Side-chain replacements in a minibinder against a peptidyl-prolyl cis-trans isomerase

The surface that the binder covered on its target, a peptidyl-prolyl cis-trans isomerase, combined hydrophobic side chains from strands and a helical segment with loops carrying polar, charged and methionine residues. The 92-residue minibinder met it with two helices.

Target sequence: MSNEKMTFHLDTGDVEIKLRPDLAPNHVARITELAAEGFYDGVVFHRVIAGFMAQGGDPTGTGMSGSDKPDLDQEFSKEPHVEGTCSMARTMDPNSANSQFFICLDDAGFLDGQYTVWGEVTSGMEAVHALPKGEPPAQPGAIKSVTLG

Starting binder sequence: QNLRRVERTLVLEAPKEYGEDARKLLLMVKGAGNFPGFELKITEETEEIVRFRVTVSAEVDEEELEEMEDEMDEFMERMEEKFERRLEKLRQ

Predicted structure:
Amino acid sequence: MSNEKMTFHLDTGDVEIKLRPDLAPNHVARITELAAEGFYDGVVFHRVIAGFMAQGGDPTGTGMSGSDKPDLDQEFSKEPHVEGTCSMARTMDPNSANSQFFICLDDAGFLDGQYTVWGEVTSGMEAVHALPKGEPPAQPGAIKSVTLG
Amino acid sequence: QNLRRVERTLVLEAPKEYGEDARKLLLMVKGAGNFPGFELKITEETEEIVRFRVTVSAEVDEEELEEMEDEMDEFMERMEEKFERRLEKLRQ
């Protein structure tokens, strides 16, 4: 049983996430390292599509950037993409994940096996659903801070 | 210096029953792209198919023009391959 979790304190409310190092150990390590460094503090959800997903994790808010850390190799699994799934954004290269991530707002099974699942929301999905919509939203919601454990 | 606009366009089709999944897949690819301009447009929707037009674009220095064109061509080829492979899996 894993007790590892993190809480995103969003403008719209708190989101508790169960981390899944059993599925994606390197991605979990990356997300928690960045969170601990304050990298995600103030970062907006720059791409939020109703009925699909909310994407963030780019400190510039443009969708074009990430961290200075090396890209991660894929950690694809059979874990399905469903509402509340926390998964990792990437380029067309499967081994290009860095800091950007998305939280599914609904089933997205067409992504299964092609994106690295690293966590699941256990509480606070209403705060994710409440994020302003858009690409980018006119007034994006943001992560105020992240609590580990 | 002087910037040049570069763009590439790809037309893709999906059966109507998979049109929403196809649209969402292409929207996921949009978010993963390294190009400032990315446009996804539904150009035809019938009882049988949904047709998409994807356009990527950028403004680059003239010295970078050939490299950007090659990157766009490769991106479009990989996107088309990924799209078709996923449609095949959805039909199983």
């Amino acid at each position: 049983m894993s007790n590892e979790k993190m809480t995103f304190h969003l403008d719209t409310g708190d989101v508790e996430i169960k981390l899944r190092p059993d599925l994606a150990p390197n991605h979990v390590a990356r997300i928690t390292e960045l969170a601990a460094e304050g990298f995600y503090d103030g970062v907006v959800f720059h791409r939020v599509i109703a009925g699909f997903m909310a994407q963030g994790g780019d400190p510039t808010g443009t969708g074009m950037s990430g961290s200075d850390k090396p890209d991660l190799d894929q950690e694809f699994s059979k874990e399905p993409h469903v509402e509340g799934t926390c998964s990792m954004a990437r380029t067309m290269d499967p081994n290009s994940a860095n800091s950007q991530f998305f939280i599914c707002l609904d089933d997205a099974g067409f992504l299964d096996g092609q994106y690295t699942v690293w966590g699941e929301v256990t509480s606070g999905m209403e705060a994710v659903h409440a994020l302003p919509k858009g690409e980018p939203p006119a007034q994006p919601g943001a992560i105020k801070s992240v609590t580990l454990g | 210096q002087n910037l040049r606009r570069v763009e590439r366009t790809l037309v893709l089709e999906a059966p109507k029953e998979y049109g929403e999944d196809a649209r969402k897949l292409l929207l996921m690819v949009k978010g993963a792209g390294n190009f400032p301009g990315f446009e996804l447009k539904i150009t035809e929707e019938t009882e049988e198919i949904v047709r998409f037009r994807v356009t990527v674009s950028a403004e680059v220095d003239e010295e970078e023009l050939e490299e950007m064109e090659d990157e766009m061509d490769e991106f479009m080829e990989r996107m088309e391959e990924k799209f078709e492979r996923r449609l095949e899996k959805l039909r199983q």

In the binder's first helix, Asp21, Lys24 and Leu25 gathered around target Phe110, Leu27 lay against target Ile49, and Met28 sat in a largely aromatic pocket. The second helix reached target Met92 and Phe110. All structures and effects on binding here came from prediction, so they are plausible estimates and not measurements. Each variant was made from, and compared with, the current lead, meaning the best design up to that point.

1. Phe75Leu changed a second-helix residue that rested on target Met92. Computed binding stayed about level, and the starting design remained the current lead. Leucine still touched Met92, while binder Ala32 shifted from target Thr91 to Ala89 and Arg90. An aliphatic side chain could apparently stand in for the ring.

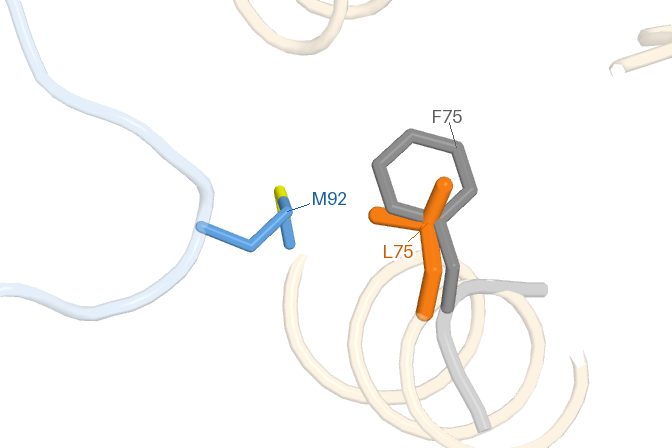
Phe75Leu beside target Met92, with the old side chain in gray, the new one in orange and the target in blue. Dashes in these pictures mark polar contacts in a single prediction; some don't hold up in repeat predictions, and the text doesn't count them.

2. Lys30Trp replaced a first-helix lysine that only grazed target Arg47 and Glu135. The predicted effect was neutral, and the lysine was kept. Tryptophan found no stable partner, and binder Arg86 lost some contact with target Gly109 and Phe110. Position 30 seemed to contribute little in this design.

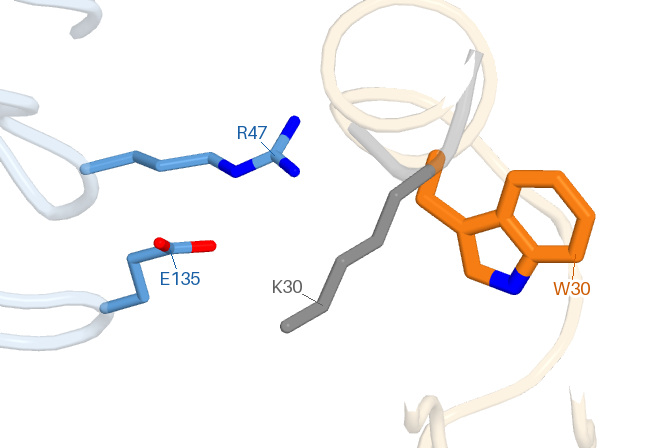
Lys30Trp with target Arg47 and Glu135.

3. Arg78Asp reversed the charge of a second-helix residue lying at the fringe of target Met92. Computed binding hardly moved, leaving the current lead in place. Aspartate made similarly faint contact, which probably explained why the charge mattered so little.

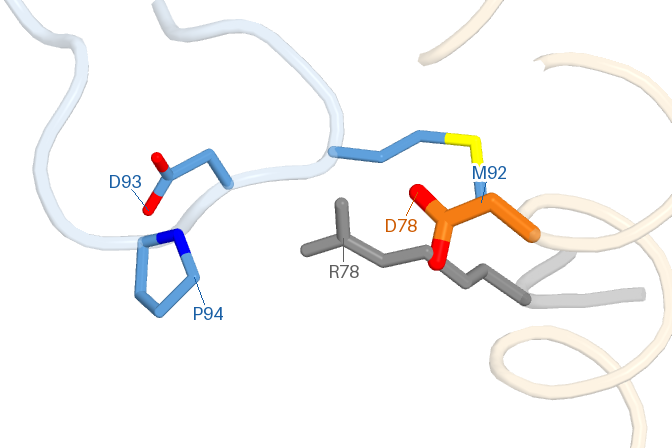
Arg78Asp near target Met92, Asp93 and Pro94.

4. Met28Ile altered the first-helix residue nestled among target Phe52, Phe102, Leu111 and Tyr115. Computed binding went down sharply, and the variant was dropped. The binder could no longer be placed reliably on the target, so no new contacts could be read. Isoleucine branches next to the backbone and may have been unable to follow the path of the longer, flexible methionine.

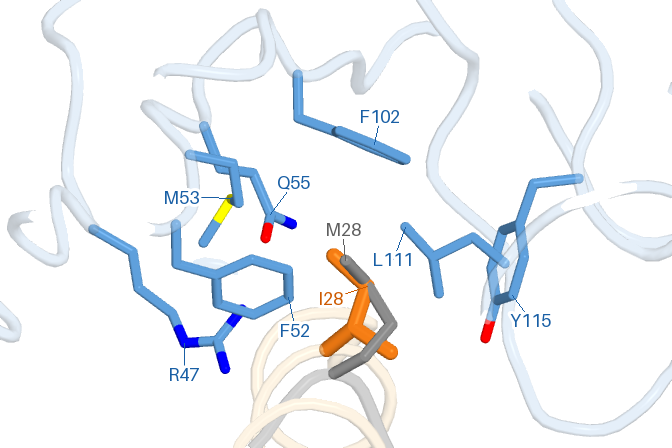
Met28Ile with target residues including Phe52, Phe102, Leu111 and Tyr115.

5. Phe75Tyr/Arg86Phe changed two second-helix residues. Phe75 had leaned on target Met92, while Arg86 had lain against target Phe110 and hydrogen-bonded to the backbone of Gly109 and Phe110. The predicted effect was strongly positive, and this variant became the current lead. Tyr75 stayed on Met92, and Phe86 stayed on Phe110 without the hydrogen bonds. In the first helix, the Gly31 backbone gained a hydrogen bond to target Gln55, and Ala32 left target Thr91 for Arg90, forming a backbone-to-backbone hydrogen bond. Aromatic packing on Phe110 or a better seating of the first helix may have helped, but neither replacement was tested alone.

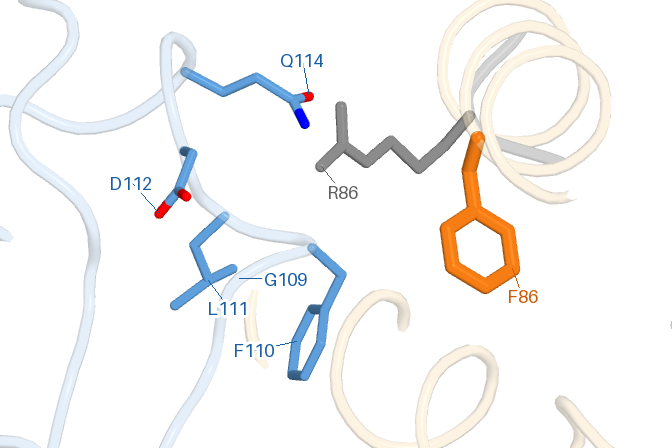
Arg86Phe with target Gly109, Phe110, Leu111, Asp112 and Gln114.

6. Lys24Arg exchanged one positive side chain for another in the first helix, where lysine lay across target Phe52 and Phe110 and hydrogen-bonded to the backbone of target Gly51. Computed binding went down, so lysine stayed. Arginine kept those contacts, and hydrogen bonds appeared from binder Gly33 to target Gly63 and from binder Lys89 to target Asp112. The contacts did not explain the decline.

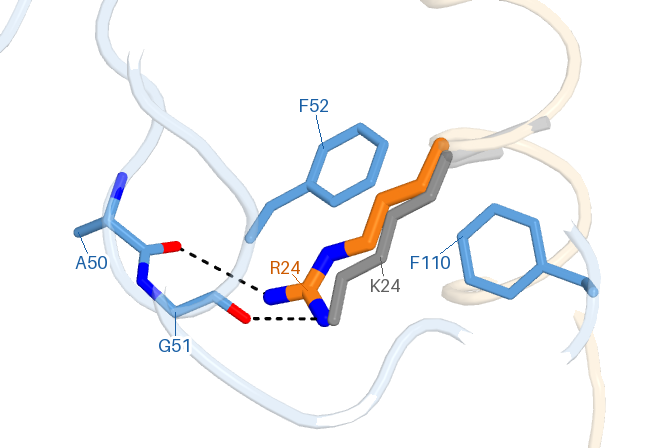
Lys24Arg with target Ala50, Gly51, Phe52 and Phe110.

7. Lys24Gly removed the same side chain, which spanned the two target phenylalanines and reached Gly51. The predicted effect was strongly negative, and the current lead stood. Glycine lost the hydrogen bond and scarcely met either ring. Binder Gly31 and Ala32 also lost their bonds to target Gln55 and Arg90, although binder Lys30 gained a salt bridge with target Glu135. The missing side-chain contacts were a likely cause, perhaps compounded by glycine's tendency to destabilize helices.

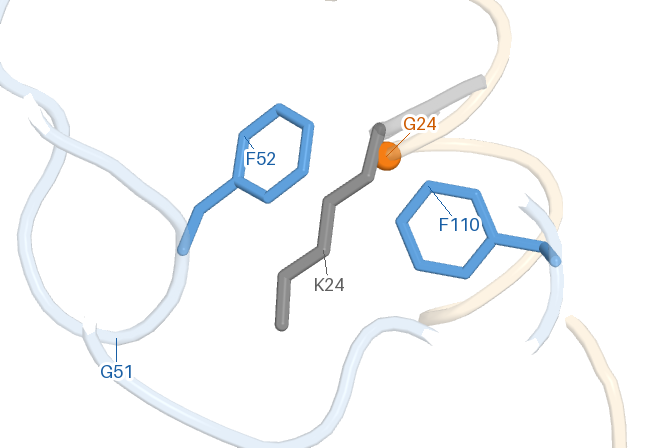
Lys24Gly with target Gly51, Phe52 and Phe110.

8. Lys41Glu/Arg78Glu reversed two charges. Lys41, on the binder's second strand, had no lasting contact with the target, and Arg78 by now rested on target Met92. Computed binding was essentially unchanged, and neither replacement was carried forward. Glu41 remained without a partner, and Glu78 still lay on Met92, suggesting that this contact relied on the side chain's carbon stem more than its charge.

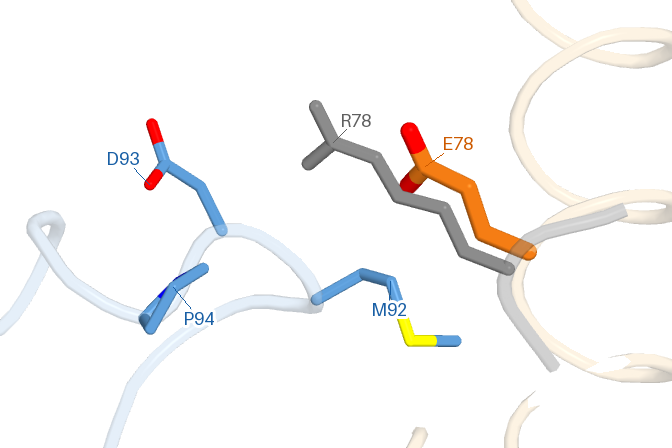
Arg78Glu near target Met92, Asp93 and Pro94.

9. Met28Phe put a ring where methionine touched target Phe52, Met53, Phe102, Leu111 and Tyr115. Computed binding fell steeply, and methionine was retained. Phenylalanine reached the same residues and added a backbone hydrogen bond to target Arg47, but binder Gly31 and Ala32 lost their bonds to target Gln55 and Arg90. The rigid ring may have fitted only by displacing the neighboring turn of helix. Together with isoleucine, it suggested that the pocket selected for shape as well as hydrophobicity.

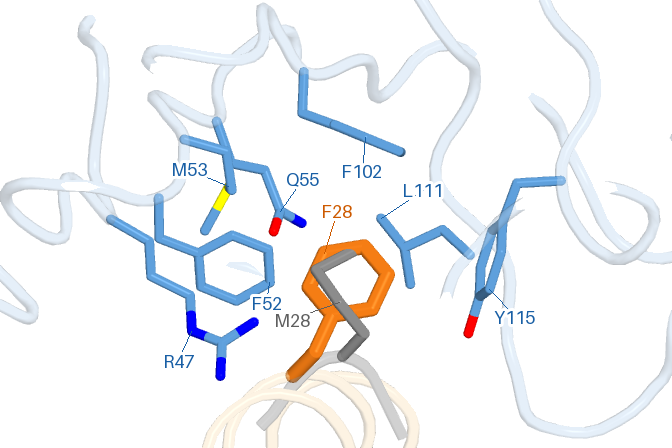
Met28Phe with target residues including Arg47, Phe52, Met53, Phe102, Leu111 and Tyr115.

10. Gly31Thr added a branched side chain to a first-helix residue whose backbone hydrogen-bonded to target Gln55. The predicted effect was negative, and the variant was set aside. Threonine made no persistent contact, binder Ala32 parted from target Arg90, and binder Asn34 left target Thr91. New contacts from binder Lys82 and Lys89 did not compensate. A side chain here probably kept this part of the binder from approaching closely.

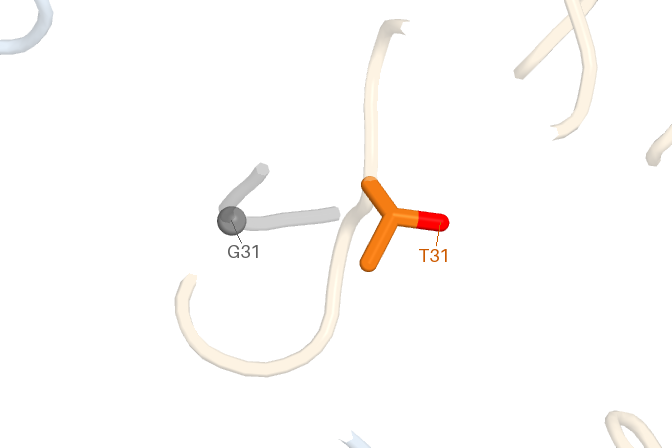
Gly31Thr, with the old binder overlaid on the new pose and no target residue near enough to draw.

11. Lys24Ala left only a methyl group in place of the lysine that touched target Gly51, Phe52 and Phe110. Computed binding went down a long way, and the current lead was unchanged. Alanine still contacted both rings but lacked the hydrogen bond to Gly51. Because alanine suits helices, backbone flexibility now seemed an insufficient explanation for the glycine result.

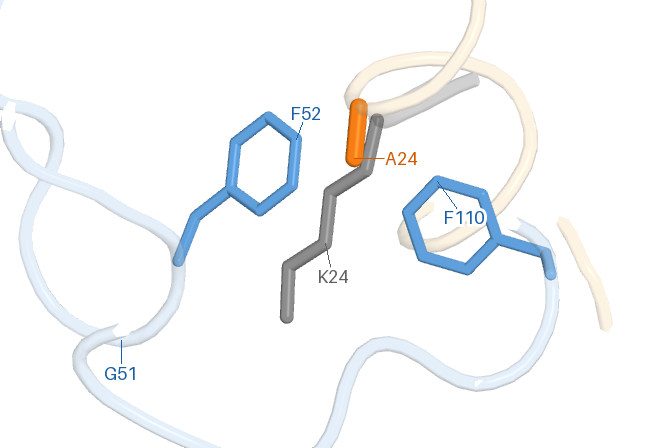
Lys24Ala with target Gly51, Phe52 and Phe110.

12. Lys24Gln placed a fairly long, neutral, polar side chain where lysine crossed the target's rings to reach Gly51. The predicted effect was large and negative, so lysine again remained. Glutamine kept the packing on Phe52 and Phe110 but made no bond to Gly51. Every large loss at this position had removed both that bond and the positive charge, whereas arginine kept both and cost less. A long, cationic hydrogen-bond donor therefore seemed to matter.

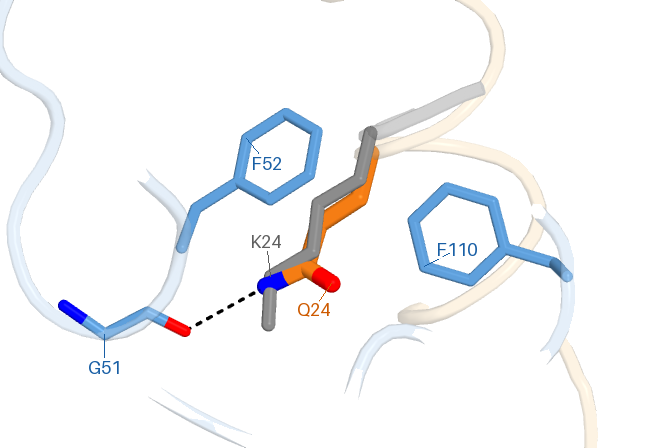
Lys24Gln with target Gly51, Phe52 and Phe110.

13. Val29Ile added one carbon to a first-helix residue in contact with target Met92. Computed binding went up, making this variant the current lead. Isoleucine stayed on Met92, binder Ala32 gained contact with target Thr91 and Met92, and binder Lys30 formed a salt bridge with target Glu135. In exchange, binder Met28 lost touch with target Met53 and Leu111, and binder Gly31 lost its bond to target Gln55. Fuller packing around Met92 and the new charge pair plausibly outweighed those losses.

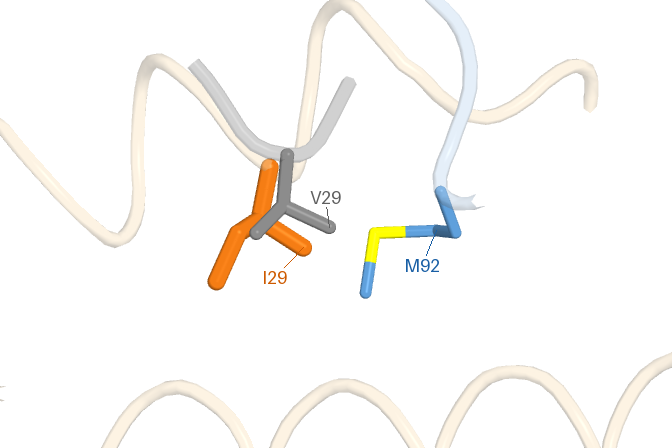
Val29Ile beside target Met92.

14. Tyr75Val shortened the second-helix side chain that lay against target Met92. The predicted effect was negative, and tyrosine was kept. Valine had no steady hold on the target, binder Ala32 also lost Met92, and binder Lys82 moved its hydrogen bond from target Gln114 to Tyr115. Phenylalanine, leucine and tyrosine had all reached Met92, so valine was probably too short.

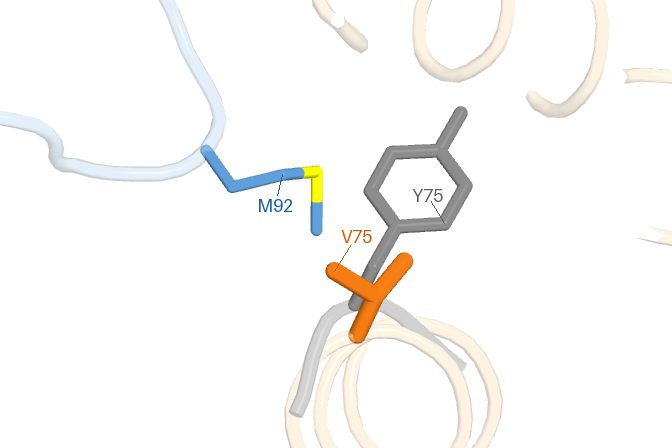
Tyr75Val with target Met92.

15. Lys82Glu reversed the charge of a second-helix residue that hydrogen-bonded to target Gln114 and sat near the positively charged target Arg90. Computed binding rose, and the variant took over as the current lead. Glutamate only brushed target Arg90, Met92 and Gln114, and formed no salt bridge. The gain most likely came from relieving repulsion, which can be worth more than an exposed hydrogen bond.

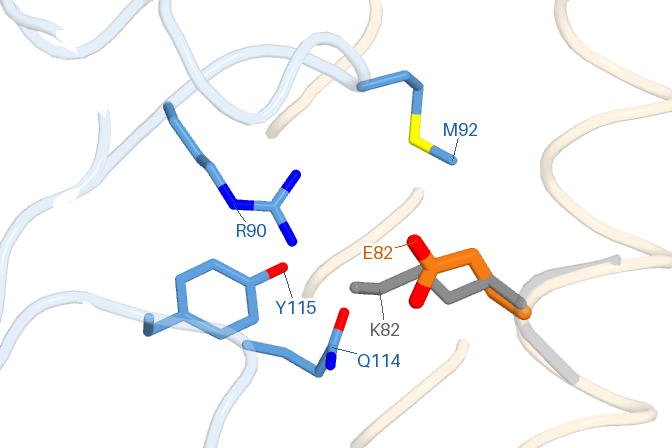
Lys82Glu with target Arg90, Met92, Gln114 and Tyr115.

16. Gly31Glu introduced an acidic side chain where glycine now made only glancing contact with target Arg47. Computed binding dropped heavily, and glycine stayed. Glutamate lay against Arg47 and formed a salt bridge with it, while the bridge from binder Lys30 to target Glu135 disappeared. As with threonine, making room for a side chain seemed to disturb the surrounding fit, even with a complementary charge.

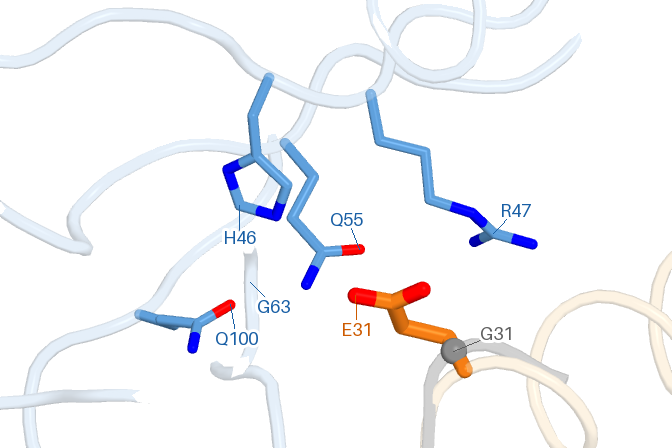
Gly31Glu with target His46, Arg47, Gln55, Gly63 and Gln100.

17. Glu82Val swapped the glutamate skirting target Arg90, Met92 and Gln114 for a small hydrophobic residue. The predicted effect was negative, and glutamate was retained. Valine settled against Met92, but that contact was apparently worth less than a negative charge near Arg90. Its lower preference for helices may also have contributed.

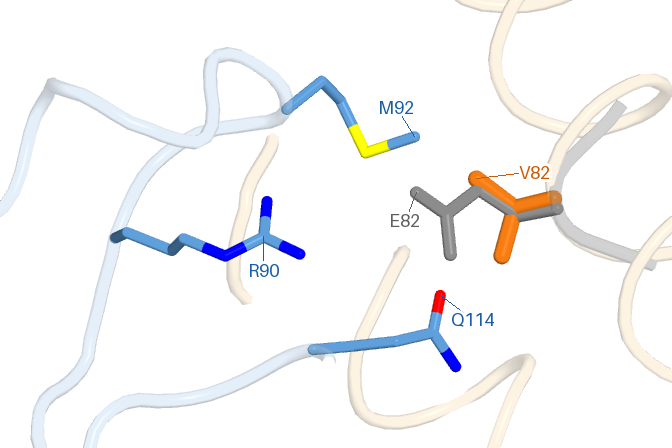
Glu82Val with target Arg90, Met92 and Gln114.

18. Lys30Ala trimmed the first-helix lysine that paired with target Glu135. Computed binding went down markedly, and the current lead held. Alanine lost the salt bridge and only skimmed target Arg47, while binder Ala32 lost contact with target Met92. Tryptophan had been tolerated here when no bridge existed, so the value of lysine probably depended on the rest of the design bringing it into position.

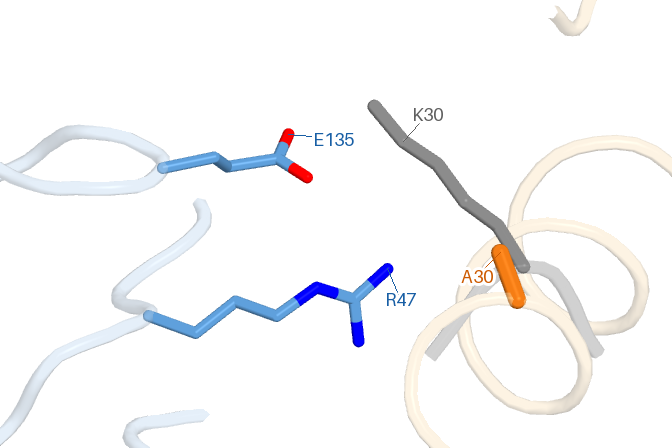
Lys30Ala with target Arg47 and Glu135.

The best design overall was variant 15, carrying Val29Ile/Phe75Tyr/Lys82Glu/Arg86Phe. Its computed binding was far above that of the starting design, and its interface was predicted with confidence.

Final binder sequence: QNLRRVERTLVLEAPKEYGEDARKLLLMIKGAGNFPGFELKITEETEEIVRFRVTVSAEVDEEELEEMEDEMDEYMERMEEEFERFLEKLRQ

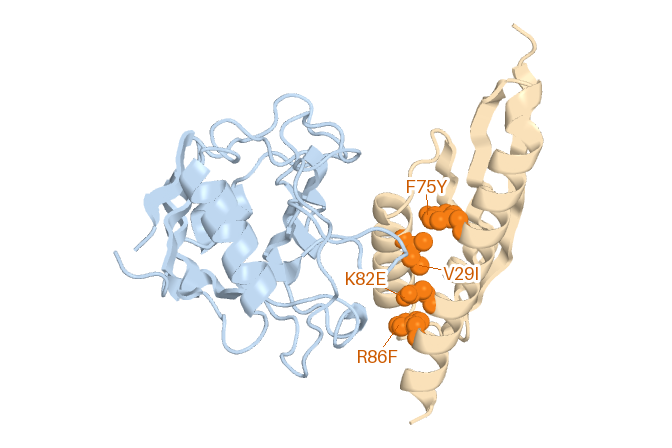
The whole final complex, with the target in pale blue, the binder in pale orange and the side chains that differ from the start as orange spheres.

The predictions favored a binder anchored by its first helix. They called for a flexible methionine at position 28, in the pocket of target Phe52, Phe102, Leu111 and Tyr115, and a lysine at 24 that crossed target Phe52 and Phe110 to reach the Gly51 backbone. They also preferred glycine at 31, isoleucine at 29 against target Met92, and lysine at 30 once it could pair with target Glu135.

On the second helix, they favored a side chain at 75 long enough to reach target Met92, and glutamate at 82 near target Arg90. Phenylalanine at 86, against target Phe110, was favored in combination with tyrosine at 75. Charge at 41 and 78 made little difference where tested. The choices to avoid, by these predictions, were a branched or aromatic residue at 28, any shortening or neutralizing of Lys24, a side chain at 31, loss of the established salt bridge at 30, a short residue at 75, and a positive charge at 82.